A tryptophan sits amid the helical binding site on our target, a bacterial DUF4351 domain-containing protein, with leucines and charged side chains around it. What should an antibody Fv offer such a surface?

The target: MRYVTSVERIGYARGHQEGLAEGWRVEAVALVRKLLQRRVGMLPPVLDQRLEALSVDEFEALSEALLDFSALGDLEQWLAQP

The starting antibody: VH: QVQLQESGPGLVKPSETLSLTCTVSGGSISGVLQFWGWIRQPPGKGLEWIGSILLTGDTFYNPSLKSRVTISVDTSKNQFSLKMNSMTAADTAVYYCARSDFPKVPETGGRVGSLFDYWGQGTLVTVSS VL: QSALTQPPSVSGAPGQRVAISCTGSSANIGAGYYVHWYQQLPRTAPKLLIYGGIYRRSGVPDRFSGSQSGTSASLVITGLQPEDEADYFCQSYHSSTPQYVFGTGTKVTVL

Antibody residues carry HC or LC for heavy or light chain, unprefixed residues are the target's, and numbering is sequential along each chain. Every structure here is a model, and every effect on binding is computed rather than measured.

Would you expect alanine in place of HC Ser100, histidine in place of LC Tyr33 and phenylalanine in place of LC Tyr34 to destabilise the complex? No, it is predicted to be stabilised, and this becomes the current lead. LC Tyr33 lay against Glu27; the histidine meets Gly23 and Val26 and hydrogen-bonds to the Gly23 backbone, which glycine leaves accessible. LC Phe34 stays on Leu20, and HC 100 makes no steady contact either way. The new bond may help, but no edit is isolated.

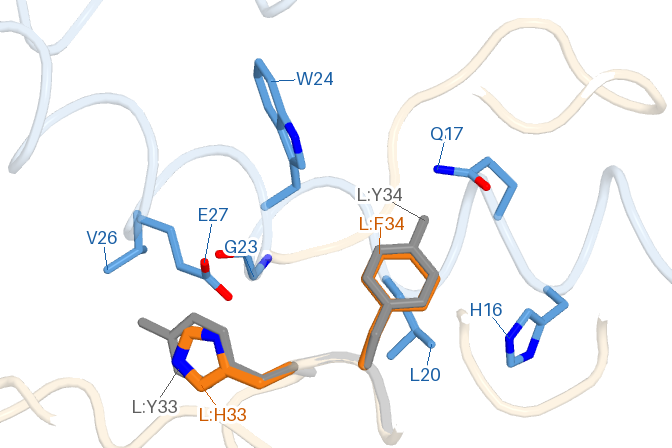
LC His33 and LC Phe34 near Leu20, Gly23 and Glu27, with old side chains gray, new ones orange and target residues blue. Throughout, dashed lines are the polar contacts of just the one model drawn; some don't hold up in repeat predictions, and the text doesn't count them.

How would you rate arginine in place of LC Ile54: better, worse or equivalent? A worse binder, by prediction. Isoleucine rests on Tyr12, Ala13 and His16, whereas arginine finds no lasting partner and the antibody shifts. This patch probably prefers a compact, nonpolar side chain.

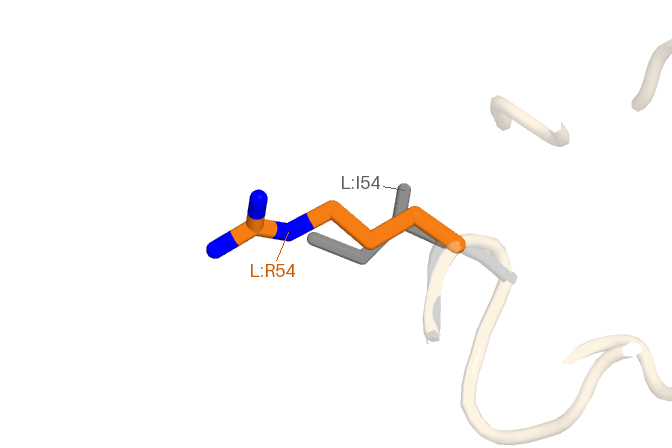
Arginine in place of LC Ile54, with the old binder overlaid on the new pose and no target residue close enough to draw.

Can you tell me whether glutamate in place of HC Gly110, tyrosine in place of HC Arg111 and glutamate in place of LC Pro98 weaken binding? Yes, the model gives a weaker binder. The tyrosine keeps Trp24 and adds Val56 and Phe59, but a hydrogen bond replaces arginine's salt bridge to Glu60, and the backbone bond to Gln17 goes. Neither glutamate gains a contact, so unpaired negative charge may share the blame.

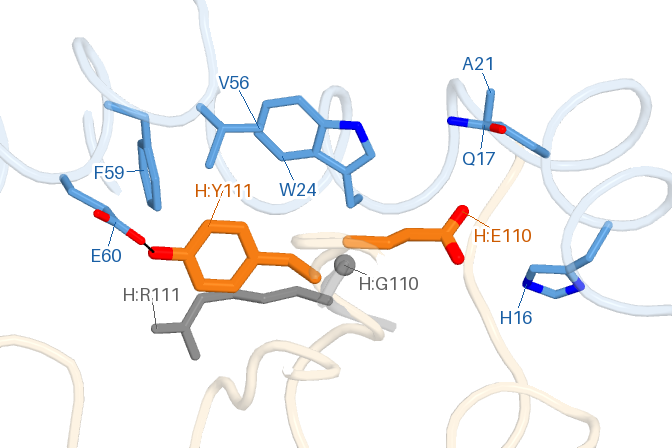
HC Glu110 and HC Tyr111 with Gln17, Trp24, Phe59 and Glu60.

Would phenylalanine in place of HC Arg111, lysine in place of HC Gly113 and asparagine in place of LC Phe34 make a stronger or weaker candidate? Far weaker, the prediction says. The old residues supplied the Glu60 salt bridge and packing on Trp24 and Leu20. The variant cannot be placed reliably, so we cannot say which edit hurts.

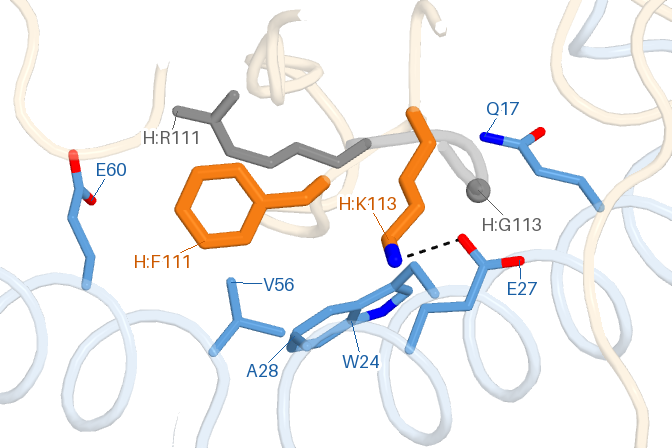
HC Phe111 and HC Lys113 with Trp24, Glu27 and Glu60.

If we can afford only improvements, does a design with asparagine in place of HC Gly57, aspartate in place of LC Gly53 and histidine in place of LC Tyr55 qualify? It doesn't; predicted binding goes down. LC Tyr55 covered Ala13 and His16 and hydrogen-bonded to the Ala13 backbone, while the shorter histidine only grazes His16. The other edits add no contact, so lost reach is a plausible cause.

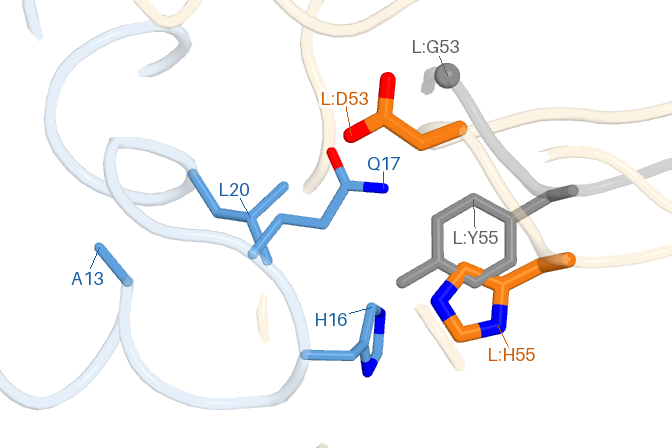
LC Asp53 and LC His55 with Ala13 and His16.

Do tyrosine in place of HC Leu55 and tyrosine in place of HC Arg111 leave binding intact? Yes, and predicted binding improves greatly, so both join the current lead. HC Tyr55 reaches Leu67, where the lead's leucine had no steady hold. HC Tyr111 gives up the Glu60 salt bridge but lies across Trp24, Val56 and Phe59, keeping the backbone bond to Gln17. Rings plausibly suit both nonpolar patches, though HC Tyr111 also appeared in a losing design, so its company matters.

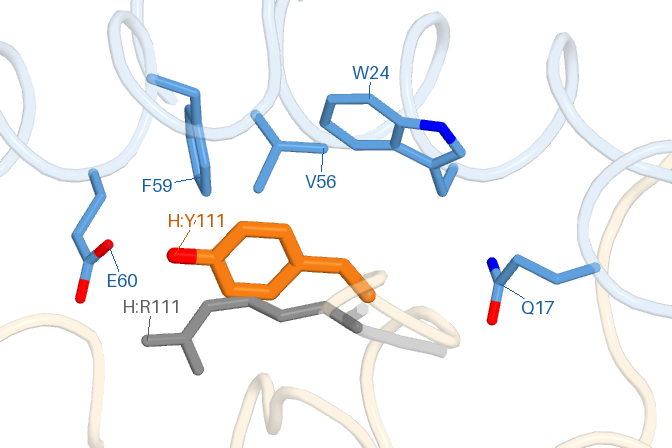
Tyrosine in place of HC Arg111, with Trp24, Val56 and Phe59.

Should phenylalanine in place of LC Tyr93 destabilise the complex? Yes, the modelled complex is less stable. Both rings lie against Glu27, so the local contacts don't explain the hydroxyl's value. Farther away, HC Phe60 loses Leu35.

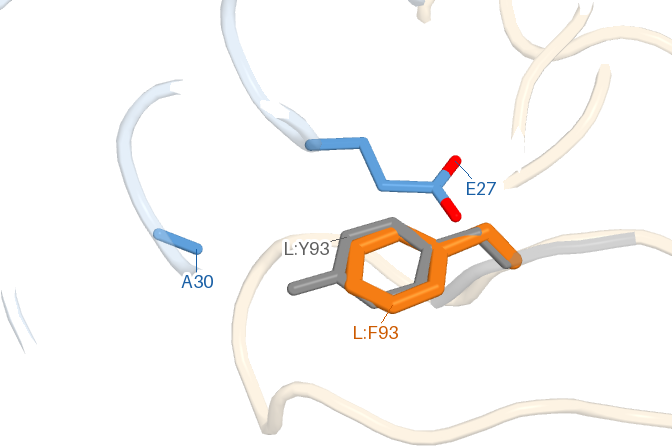
Phenylalanine in place of LC Tyr93, with Glu27 and Ala30.

Better, worse or equivalent: asparagine in place of LC His33, tyrosine in place of LC Phe34 and phenylalanine in place of LC Tyr93? Worse, as computed. Asparagine loses histidine's bond to Gly23, and LC Tyr34 trades His16 and Gln17 for Trp24. Either could add to the cost already seen for LC Phe93 alone.

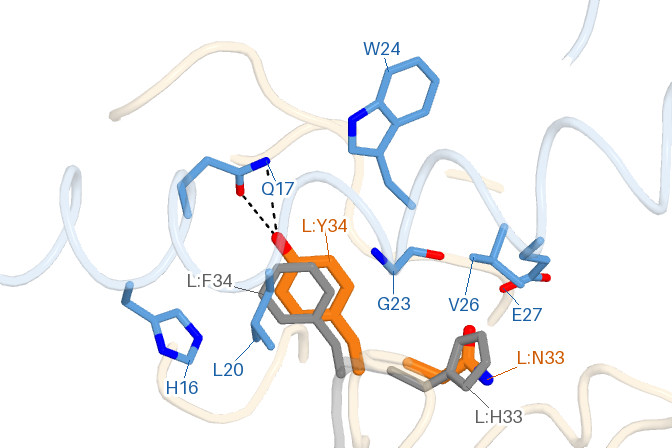
LC Asn33 and LC Tyr34 with Leu20, Gly23 and Trp24.

I wonder, do tyrosine in place of HC Phe35, arginine in place of LC Phe34 and valine in place of LC Tyr93 make a weaker binder? Yes, a far weaker one is predicted. The original rings touched Leu31, the Leu20 patch and Glu27, respectively. Disturbing all three may be too much, but there is no trustworthy pose to inspect.

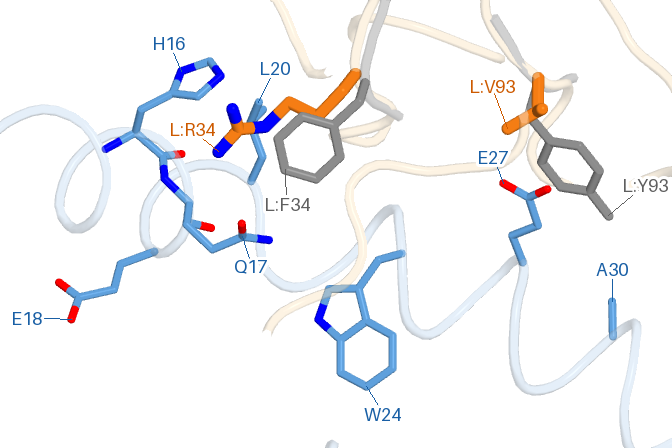
LC Arg34 and LC Val93 overlaid on the earlier pose, with Leu20 and Glu27.

Is valine in place of HC Ser114 a stronger or weaker candidate? Stronger, the model suggests, and it enters the current lead. The backbone bond to Glu27 survives, while serine's side-chain bond and one from LC Tyr100 to that glutamate disappear. Those losses don't explain a gain; perhaps valine supports the loop's shape better.

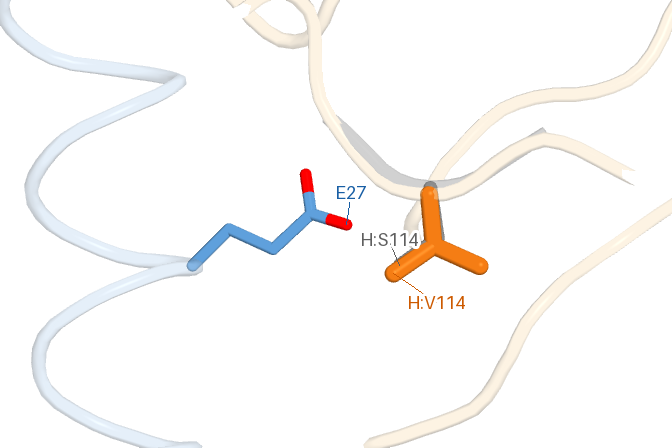
Valine in place of HC Ser114, beside Glu27.

Do arginine in place of LC Tyr93 and asparagine in place of LC Ser95 earn a place in our budget? They don't; computed binding falls sharply. Arginine could in principle pair with Glu27, yet it only brushes the residue that tyrosine leaned on, and asparagine loses serine's faint touch on Val26. The antibody shifts, and HC Asp58 loses its packing against Leu35 and Arg38.

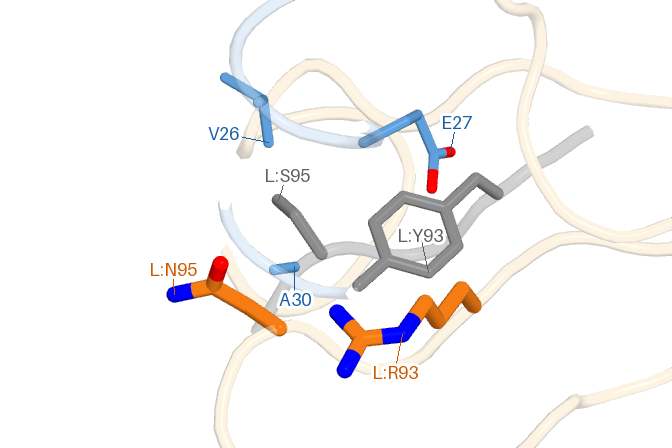
LC Arg93 and LC Asn95 with Val26, Glu27 and Ala30.

Does binding survive glutamine in place of HC Phe60, isoleucine in place of LC Phe34 and leucine in place of LC Gly52? It is predicted to suffer badly, and no dependable pose emerges. HC Phe60 covered Leu31, Lys34 and Leu35, LC Phe34 spanned His16 to Trp24, and the LC Gly52 backbone bonded to His16. Lost rings or new crowding could be responsible.

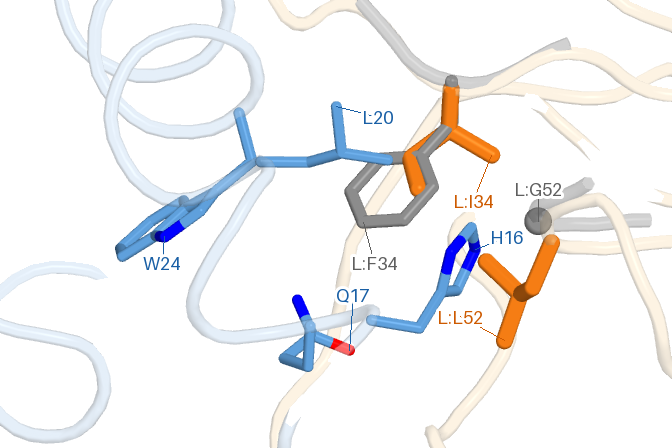
LC Ile34 and LC Leu52 overlaid on the earlier pose, with His16, Leu20 and Trp24.

Would you expect methionine in place of HC Phe102, methionine in place of LC Tyr93 and asparagine in place of LC Ser95 to destabilise the complex? Yes, greatly, in the model. HC Phe102 touched Glu27, Ala28, Leu31 and Phe59; methionine keeps only Phe59, and the pose moves. LC Met93 still meets Glu27, while LC Asn95 has no steady partner. The broad HC ring is probably missed, though its effect isn't isolated.

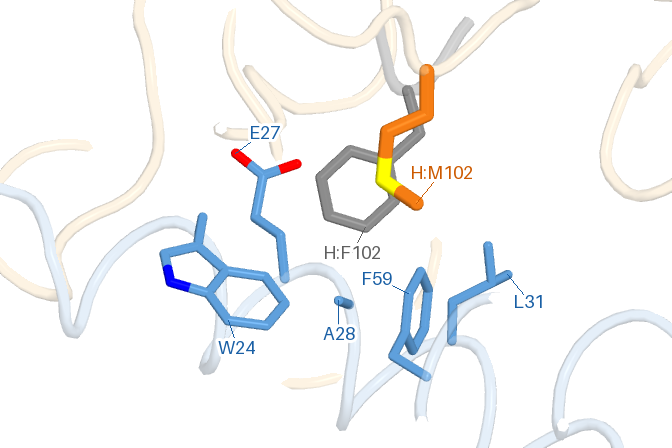
Methionine in place of HC Phe102, with Glu27, Ala28, Leu31 and Phe59.

What is your verdict on valine in place of LC Ile54: better, worse or equivalent? Equivalent, by prediction, so the current lead keeps isoleucine. Valine holds the same Tyr12 and His16 contacts, suggesting that either branched nonpolar residue serves where arginine did not.

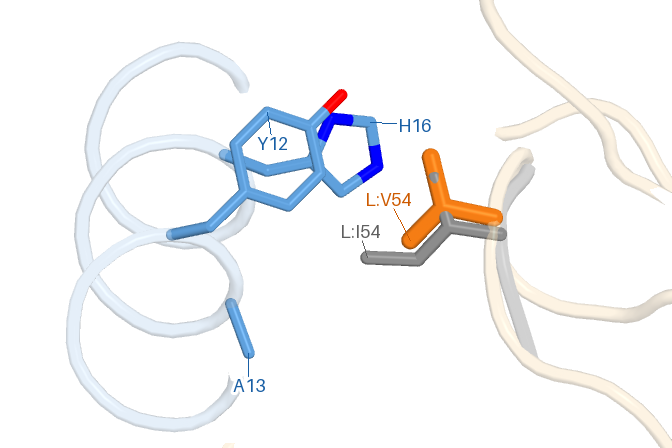
Valine in place of LC Ile54, with Tyr12, Ala13 and His16.

Might serine in place of HC Tyr55, glycine in place of HC Phe60 and methionine in place of LC Tyr93 weaken the binder? Yes, predicted binding is much weaker. The rings that met Leu67, Leu31, Leu35 and Glu27 are gone, presumably taking much packing with them, although the new pose is too uncertain to read.

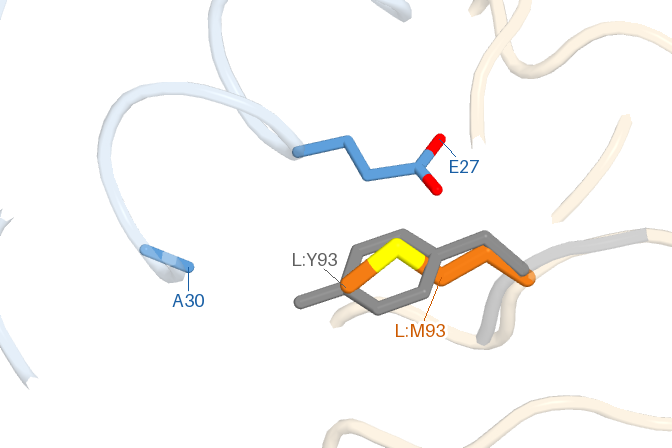
LC Met93 overlaid on the earlier pose, with Glu27 and Ala30.

Stronger or weaker: arginine in place of HC Tyr111, asparagine in place of HC Val114 and tyrosine in place of LC His33? Much weaker, as modelled. The outgoing residues hydrogen-bonded to Gln17, Glu27 and Gly23. Two edits restore starting residues, but without a credible pose we cannot separate their effects from the asparagine's.

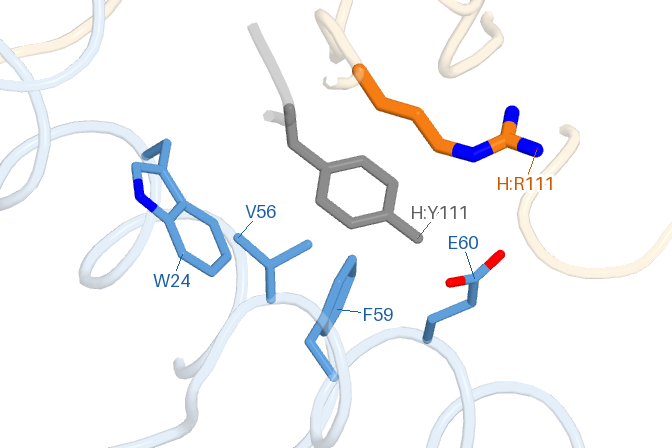
HC Arg111 overlaid on the earlier pose, with Trp24, Phe59 and Glu60.

The best design overall carries HC Tyr55, HC Ala100, HC Tyr111, HC Val114, LC His33 and LC Phe34, and is predicted to bind far better than the start.

Its sequence: VH: QVQLQESGPGLVKPSETLSLTCTVSGGSISGVLQFWGWIRQPPGKGLEWIGSILYTGDTFYNPSLKSRVTISVDTSKNQFSLKMNSMTAADTAVYYCARADFPKVPETGGYVGVLFDYWGQGTLVTVSS VL: QSALTQPPSVSGAPGQRVAISCTGSSANIGAGHFVHWYQQLPRTAPKLLIYGGIYRRSGVPDRFSGSQSGTSASLVITGLQPEDEADYFCQSYHSSTPQYVFGTGTKVTVL

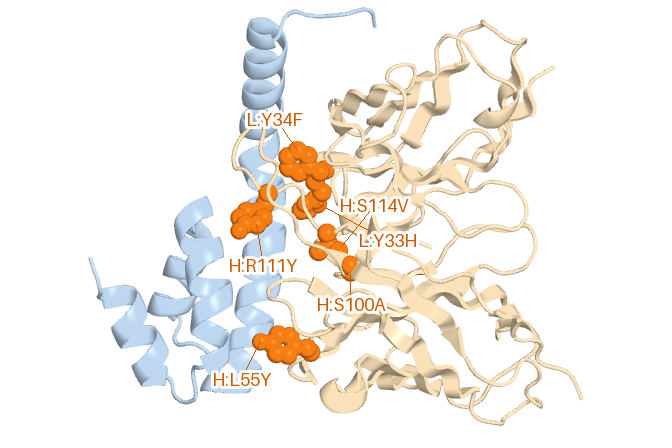
The final complex, with the target pale blue, the binder pale orange and side chains that differ from the start as orange spheres.

So what does this target want? The predictions favor aromatic rings along its helices: HC Tyr111 on Trp24, Val56 and Phe59; HC Phe35, HC Phe60 and HC Phe102 around Leu31; HC Tyr55 on Leu67; and LC Phe34 on Leu20. Much of that evidence comes from grouped edits. Single edits favor tyrosine over phenylalanine at LC 93, valine over serine at HC 114, and isoleucine or valine at LC 54. Polar contacts complete the modelled interface, with LC His33 bonding to Gly23 and HC Asp58 pairing with Arg38 and Arg39.

The predictions discourage arginine at LC 54, designs that add charges without partners, and exchanging the contacting rings for small or flexible side chains.